The target is tRNA-(Ms[2]io[6]A)-hydroxylase from Myxococcia.

Target sequence: MLPLRSKTDPRWIELATSRFDEVIVDHAHCEKKAAASAMALVTAYPDHDLLVKRLARLAHEELRHFRQVYDRISARGLKLSKDEGDPYVQSLIRLVRTTPAERRMDRLLVSALVEARSCERLELLSEALEDPELRSFYATLARAEAGHHTLFVDLAATYAPQERSGAPPRSAGRGGGGDRGRATARAADPLTSTPIGTHRAAAHPVVARSRGD

Starting binder sequence: NEWDDLDPIMDAFEAGDAEKFLRLLIAYLRKHEPGSAELADKLQDMLNDPNVELDLDVAAFLYNEFMKGGDDDEEFEDLVDDIMEEAEEAAAQ

Backbone model:
């Protein structure tokens, strides 16, 4: 598990409850950008079968959640405003290394961190909001998205660079050649303006029945 | 196709219908994941086990393991085994 370096600022919770119209609009952008980011990874790594299958499934879920949030934005008489970006996500993206295998791993790990913070914020909203329908809605989303962080960590481990990944490489087929321009620059899409939620550590007993959660 | 069959699974989970979610998940695995026959059988055993309380927390663990995926089903099968073992131990108390 990648622990979040810093917990969500308590002032964010106060803002989220007092200015929820702004938070729910930002939340819709986060869901939309999570889906777009997953598909950008699919576009960048189309020959990685497990990545393609799992991230397409994830993007599908994120778009479902986007629609659910957007419906509530519309019901409140609001409009989806322009997305202003996310300085936290931009700072993580600047740390992504440049060699192809390291870039892939770092992009997956950045996605894991973004999802972990997003899930934490969903959980906080489910506990802090007064409207019972919204509390239930955010609790449902938090449960559905709790595994997104782990999904990205597992993909990063599956496709980790192979420099010392166990047995020495077989010598056959070293033929590197054919190295005509591979990398594309379109993998640098930003994710979200204000990340919502964080993956709660899943060290809890699996079979324990929930008690009033 | 397999994409269309994801929506009913997600709908059942989001509605809090843990039993329906599990039935749909088993059907999905049998139809679209031929290498997962053993996992589907274990999930069916769990669904039929009178000692297992299939509540929202259990469903969330199964859902997140499904969404996480992996190269094989080993971790998922271990999760199912742990759930059933815990339920059997609780029933023996």
């Amino acid at each position: 598990m990648l622990p979040l370096r810093s917990k969500t600022d308590p002032r964010w919770i106060e803002l989220a409850t007092s200015r929820f119209d702004e938070v729910i609009v930002d939340h819709a952008h986060c869901e939309k950008k999570a889906a777009a980011s997953a598909m950008a990874l699919v576009t960048a790594y189309p020959d990685h079968d497990l990545l393609v299958k799992r991230l397409a499934r994830l993007a599908h879920e994120e778009l479902r959640h986007f629609r659910q949030v957007y419906d509530r934005i519309s019901a409140r008489g609001l409009k989806l405003s322009k997305d202003e970006g996310d300085p936290y996500v931009q700072s993580l993206i600047r740390l992504v290394r440049t060699t192809p295998a390291e870039r892939r791993m770092d992009r997956l790990l950045v996605s894991a961190l973004v999802e972990a913070r997003s899930c934490e914020r969903l959980e906080l909203l489910s506990e802090a909001l007064e409207d019972p329908e919204l509390r239930s809605f955010y609790a449902t989303l938090a449960r559905a998205e709790a595994g997104h962080h782990t999904l990205f960590v597992d993909l990063a481990a599956t496709y980790a660079p192979q420099e010392r990944s166990g047995a020495p490489p077989r010598s056959a087929g070293r033929g590197g050649g054919g190295d005509r321009g591979r990398a594309t620059a379109r993998a640098a899409d930003p994710l979200t303006s204000t990340p919502i939620g964080t993956h709660r550590a899943a060290a809890h007993p699996v079979v324990a029945r929930s008690r009033g959660d | 196709n397999e994409w269309d069959d994801l929506d009913p699974i997600m709908d059942a989970f989001e509605a809090g219908d843990a039993e329906k979610f599990l039935r749909l998940l088993i059907a999905y695995l049998r139809k679209h994941e031929p290498g997962s026959a053993e996992l589907a059988d274990k999930l069916q055993d769990m669904l039929n086990d009178p000692n297992v309380e299939l509540d929202l927390d259990v469903a969330a663990f199964l859902y997140n393991e499904f969404m996480k995926g992996g190269d094989d089903d080993e971790e998922f099968e271990d999760l199912v085994d742990d759930i059933m073992e815990e339920a059997e131990e609780a029933a023996a108390q």

Every structure and outcome below was computed, and no affinity was measured.

## Round 1

With Y28->F, F61->M and Y63->L made, the binder was predicted to bind far worse than the starting design, which stayed the best design so far. The variant could not be placed reliably on the target. Binder Y63, in helix 4, had hydrogen-bonded to target E61 and rested against E61 and A144, whereas binder Y28 only grazed target R57 and binder F61 made no lasting contact. Leucine has neither the ring nor the hydroxyl of tyrosine, making Y63->L the likeliest cause, though it was not tested alone.

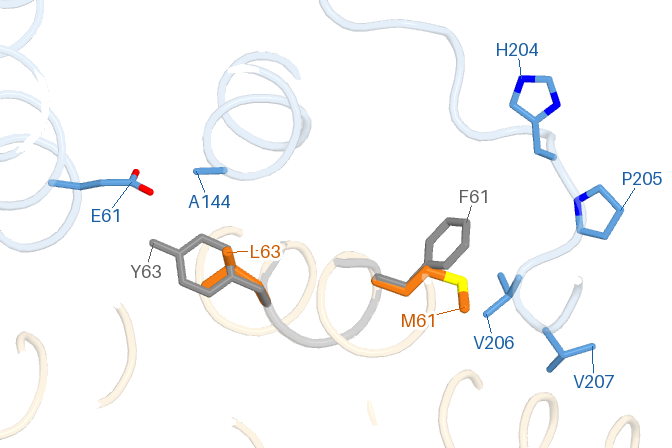
Y63->L and F61->M, laid onto the earlier pose near target E61, A144 and H204 to V207, with old side chains gray, new ones orange and target residues blue. These views use one predicted model apiece and draw its polar contacts as dashes; the discussion ignores those that don't recur across predictions.

## Round 2

Given E53->D, L56->E and E74->D, the binder was modelled as binding much less readily, and the variant was dropped. No dependable pose emerged. Binder E53, in a loop, and E74, in helix 5, had had no regular target partner, and L56, in helix 4, only brushed target R143. A glutamate near that arginine might have looked favorable, so the contacts did not explain the loss.

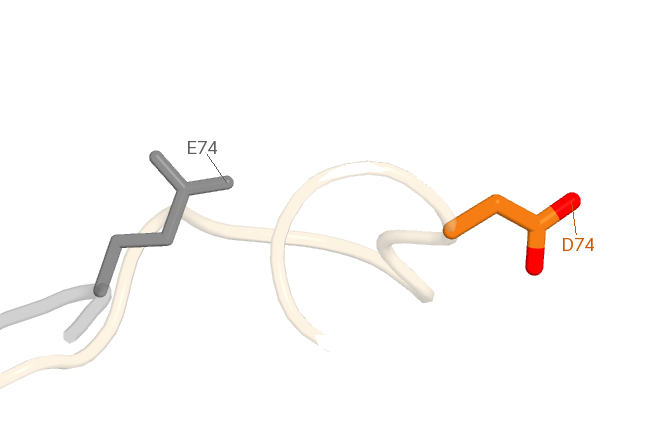
E74->D, laid onto the earlier pose, with no target residue near enough to draw.

## Round 3

M10->D with G69->W seemed to hurt predicted binding badly, and neither was kept. Binder M10, in helix 1, had lain against target H60, E61 and R64; the variant had no convincing placement. Aspartate would shorten that nonpolar surface and bring a negative charge close to target E61. Tryptophan would also add bulk to a binder loop that skimmed target R54, so either replacement could have been responsible.

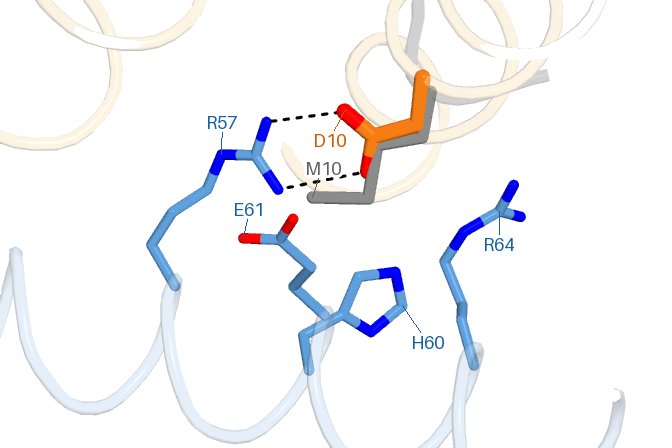
M10->D beside target R57, H60, E61 and R64.

## Round 4

Carrying E14->R, E53->K and F66->W, the binder was expected to be far weaker than the starting design and was set aside. Its pose could not be established. Binder E14, in helix 1, had formed a salt bridge with target R64, hydrogen-bonded to H65 and Q68, and touched T140. Reversing its charge beside R64 plausibly undid that network. Enlarging binder F66, which leaned on target R57, may have contributed, while binder E53 had no stable contact to lose.

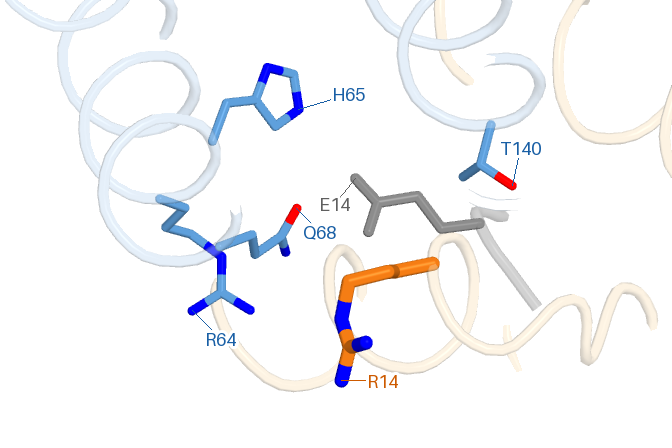
E14->R beside target R64, H65, Q68 and T140.

## Round 5

The computed verdict on F61->L with Y63->S was a severely impaired binder, so the starting design stood. Again no trustworthy complex was found. Serine keeps a hydroxyl but is probably too short to reach target E61 or cover A144 as binder Y63 had. This echoed round 1, although both rounds also changed binder F61, which could have mattered to the fold.

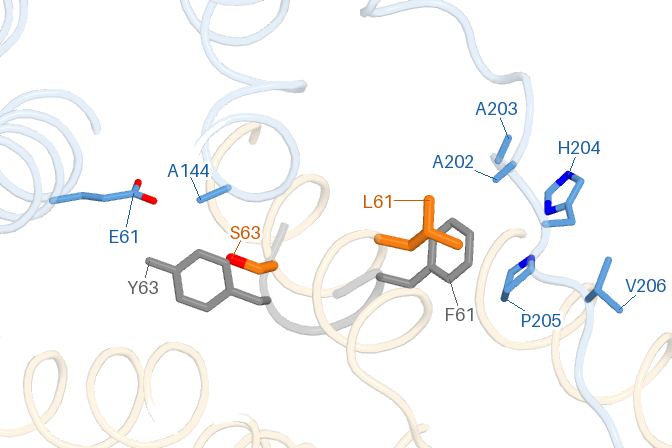
F61->L and Y63->S near target E61, A144 and A202 to V206.

## Round 6

Predicted affinity improved after E53->D, L56->P and F61->Y, and this variant became the best design so far. Binder P56 settled against target R143, which leucine had only brushed. The pose moved, binder D57 gained a salt bridge to R143, and binder E33 lost its bridge to target R57. Binder positions 53 and 61 still had no consistent partner. Proline is often well accommodated at the start of a helix and may have set helix 4 against R143, but the credit belonged to the replacements as a group.

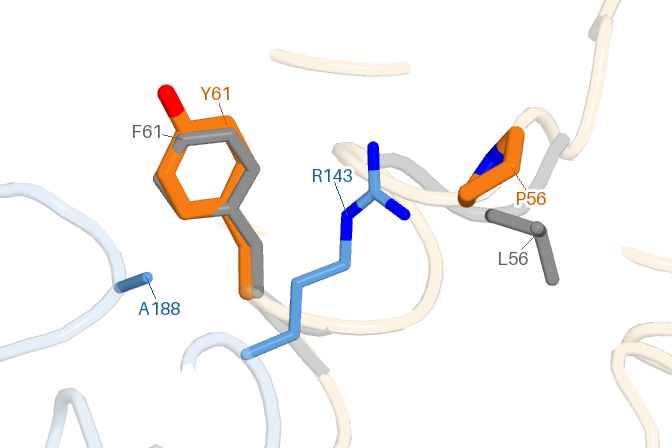
F61->Y and L56->P near target R143 and A188, with the old binder laid onto the new pose.

## Round 7

When P8->A and N51->D were made, the binder was predicted to bind better, and both were carried forward. Neither position made lasting contact with the target before or after. In the adjusted pose, binder W3 came to rest on target H60, while the hydrogen bond from binder Y28 to target R57 and the salt bridge from binder E33 to target K53 were lost. Alanine may have regularized helix 1, which carries W3, and aspartate in the loop may have suited the arginine-rich target, but neither explanation was isolated.

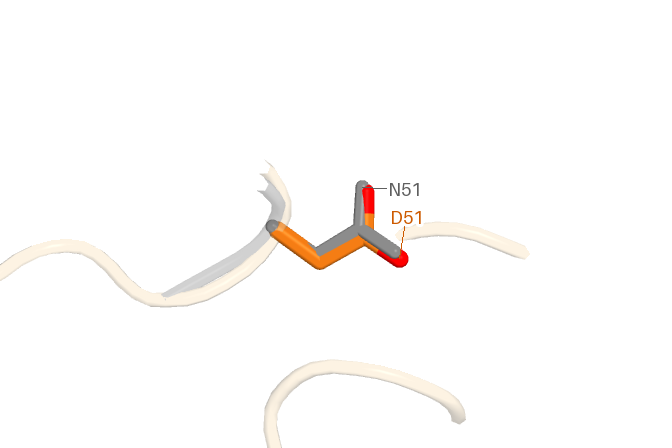
N51->D, with the old binder laid onto the new pose and no target residue within drawing range.

## Round 8

With F13->S, M67->I and E86->Y, the modelled binder engaged the target far less readily, and the round 7 design was retained. The variant found no reliable position. Binder F13, in helix 1, had covered target R143 and A144, and binder M67, in helix 4, had lain along target R57 and E61. Serine removes the aromatic surface, and branched isoleucine lacks methionine's flexible reach, so both were plausible causes. Binder E86, in helix 5, had made no regular contact.

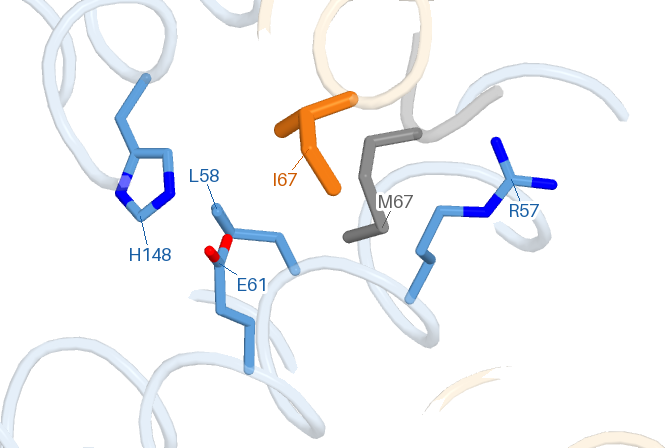
M67->I beside target R57, L58, E61 and H148.

## Round 9

P56->S with E75->L appeared to damage predicted binding heavily, and both were discarded. No credible pose remained. Serine offers less nonpolar surface than the proline that had met target R143; round 2 had also put a polar residue there. Leucine removed the negative charge of binder E75, in helix 5, from near target D154, which should have eased repulsion. Suspicion therefore leaned toward P56->S, without excluding a cost from leucine.

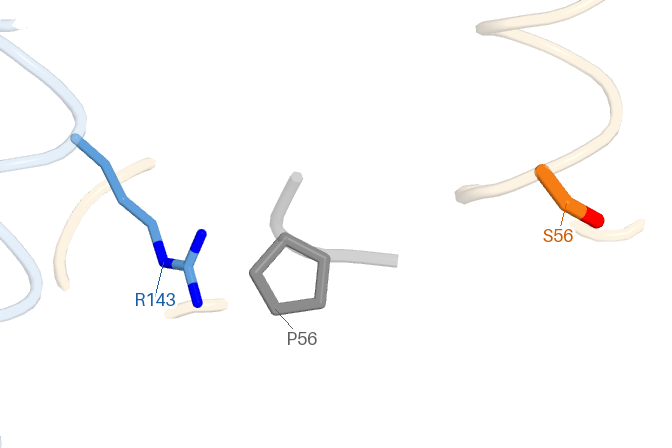
P56->S beside target R143, laid onto the earlier pose.

## Round 10

Bearing N64->S and F66->L, the binder was computed to be much weaker than the best design so far and was not adopted. Binder N64, in helix 4, had hydrogen-bonded to the backbone of target R143 and G147 and fitted against A146 and G147. The shorter serine merely grazed G147. Binder L66 kept the backbone hydrogen bond to target R57 but lost the packing supplied by phenylalanine. The pose shifted and restored the binder Y28 and E33 contacts lost in round 7, which evidently did not compensate.

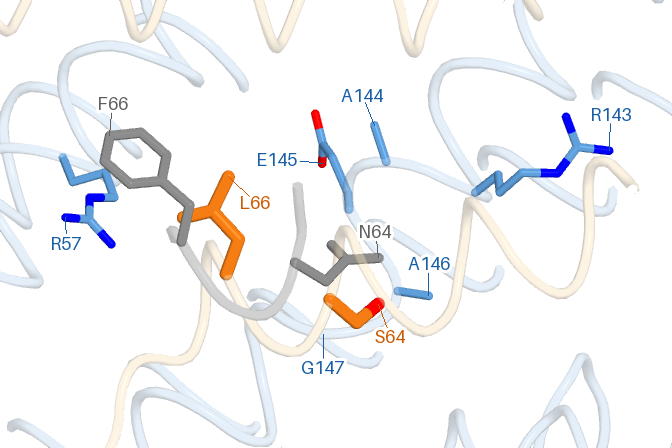
N64->S and F66->L beside target R57 and R143 to G147.

## Round 11

For D57->W, Y61->I and Y63->L, the predicted verdict was a greatly impaired binder, and none was kept. The complex could not be modelled with confidence. Tryptophan could not reproduce the salt bridge from binder D57 to target R143, and leucine again removed the tyrosine that had met target E61 and A144. Either loss might have sufficed. Binder Y61 had had no persistent target contact.

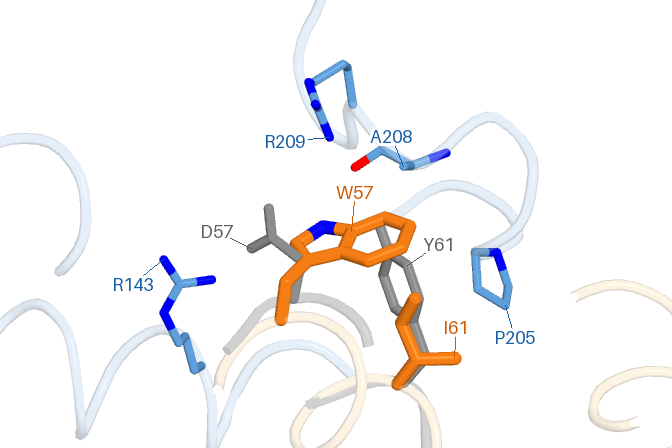
D57->W and Y61->I near target R143, P205, A208 and R209, laid onto the earlier pose.

## Round 12

Computed affinity was about unchanged after A60->G and E75->P, so the round 7 design remained the best design so far. Glycine gave up the contact that binder A60, in helix 4, had made with target R143, while proline removed the like-charge pairing with target D154. The pose moved, and binder Y28 and E33 again reached target R57 and K53, respectively. A loss and a gain may have cancelled, or both effects may have been small.

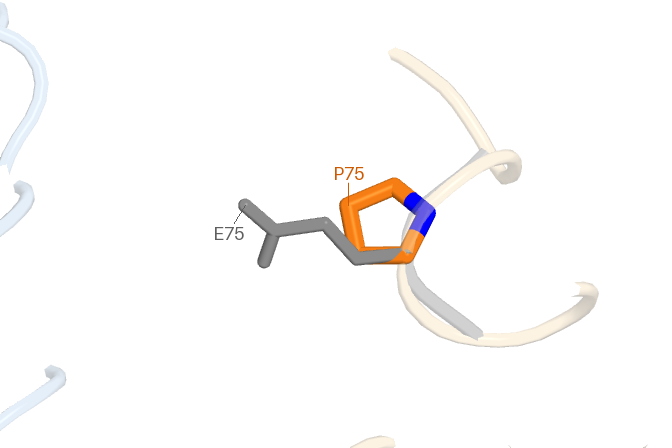
E75->P, with the old binder laid onto the new pose and no target residue close enough to show.

## Round 13

Once Y63->D and E75->R were made, the binder was expected to bind far worse, and the variant was abandoned. It had no dependable pose. Aspartate replaced a hydrogen-bond donor to target E61 with a like charge and removed the ring beside target A144. Arginine at binder position 75 could in principle have paired with target D154, but any such benefit did not show. Y63->D was the more plausible cause.

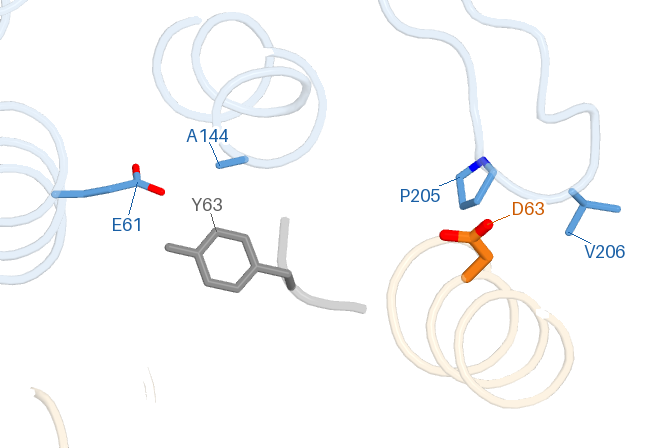
Y63->D near target E61, A144, P205 and V206, laid onto the earlier pose.

## Round 14

With D55->N and E75->P, the binder was predicted to bind more readily, and this became the best design so far. The pose shifted, but neither new residue held a lasting target contact. Removing the negative charge near target D154 was the visible benefit. That fitted round 12 if A60->G had offset it there, and rounds 9 and 13 if other costs had outweighed it. The neutral asparagine in the binder loop could also have contributed.

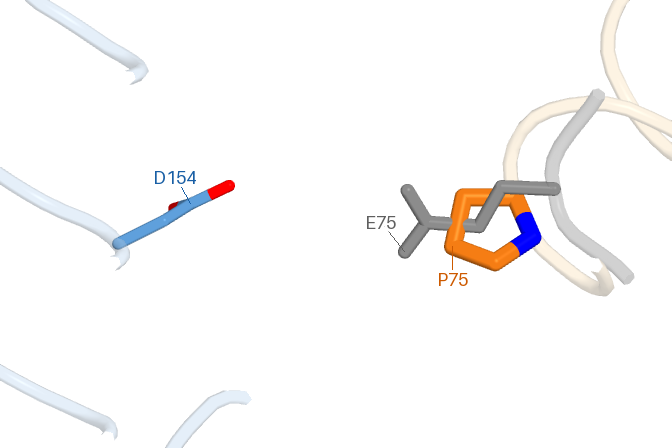
E75->P near target D154.

## Round 15

D7->E, Y63->F and K68->V together seemed to hurt predicted binding, and the round 14 design was kept. Binder E7, in helix 1, preserved the hydrogen bond to target H60 and the salt bridge to R64, and added a bridge to R67. Binder F63 still rested on target E61 and A144 but lost the hydrogen bond. Binder V68, in helix 4, touched target G147 and L151, giving up lysine's salt bridge to D154 and contact with T150.

The shifted pose also brought binder E14 near the like charge of target E61, while binder Y28 and the G70 backbone gained hydrogen bonds to target R57 and R54, respectively. The polar contacts lost at binder positions 63 and 68 probably outweighed the gains. The decline was milder than with the other Y63 replacements, suggesting that the ring itself mattered.

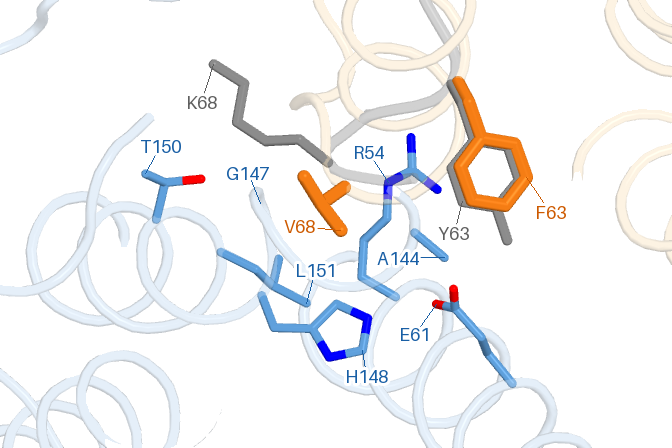
K68->V and Y63->F among target R54, E61, A144, G147, H148, T150 and L151.

## Round 16

Carrying D7->Q, D11->F and G70->S, the binder was modelled as far weaker than the best design so far, and the replacements were rejected. Binder D7 and D11, in helix 1, had both formed salt bridges with target R64, and D7 had also hydrogen-bonded to target H60. Their uncharged successors only skimmed those partners. Binder loop position 70 remained marginal, near target R54. The pose moved and binder Y28 regained its hydrogen bond to target R57, but losing the acids around R64 most likely dominated.

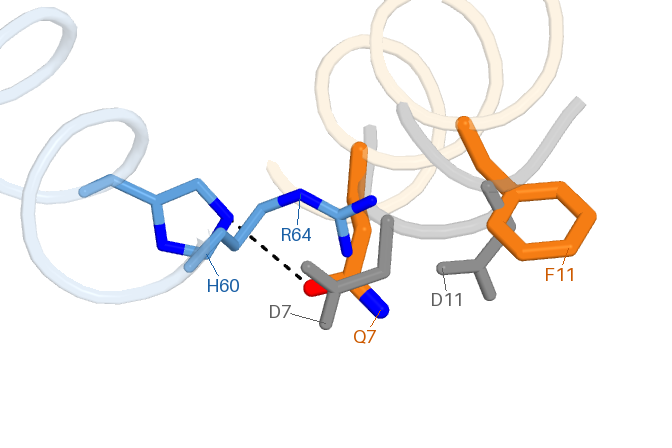
D7->Q and D11->F beside target H60 and R64.

## What the predictions favor

The overall best was the round 14 design, which had a confidently modelled interface and was predicted to bind far better than the start. It carried P8->A, N51->D, E53->D, D55->N, L56->P, F61->Y and E75->P.

Final binder sequence: NEWDDLDAIMDAFEAGDAEKFLRLLIAYLRKHEPGSAELADKLQDMLNDPDVDLNPDVAAYLYNEFMKGGDDDEPFEDLVDDIMEEAEEAAAQ

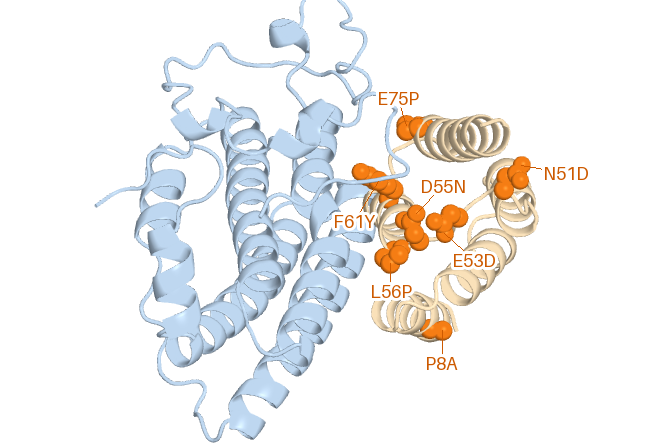
The final complex, with the target pale blue, the binder pale orange and side chains that differ from the start shown as orange spheres.

The gains came with changes at the edge of the interface or away from it, leaving the central side chains intact. No replacement was tested alone, so the preferences for individual positions are inferences.

On binder helix 1, the predictions favor acids at positions 7, 11 and 14 around target R64, with position 7 also bonding to H60 and position 14 to H65 and Q68. They favor large nonpolar side chains alongside these: binder W3 on target A56, R57 and H60, binder M10 on target H60, E61 and R64, and binder F13 on target R143 and A144.

On helix 4, they favor binder P56 and D57 against target R143, and binder Y63 with both ring and hydroxyl at target E61. Binder N64 supplies the reach to the target backbone at R143 and G147, binder F66 and M67 cover target R57, and binder K68 pairs with target D154. Proline at binder position 75 is favored over an acid near D154.

The predictions argue against removing or reversing the negative charges around target R64, placing acids beside target E61, and shrinking or adding polarity to the nonpolar contacts. They give little reason to pursue the contacts from binder Y28 and E33, which returned without bringing any predicted improvement.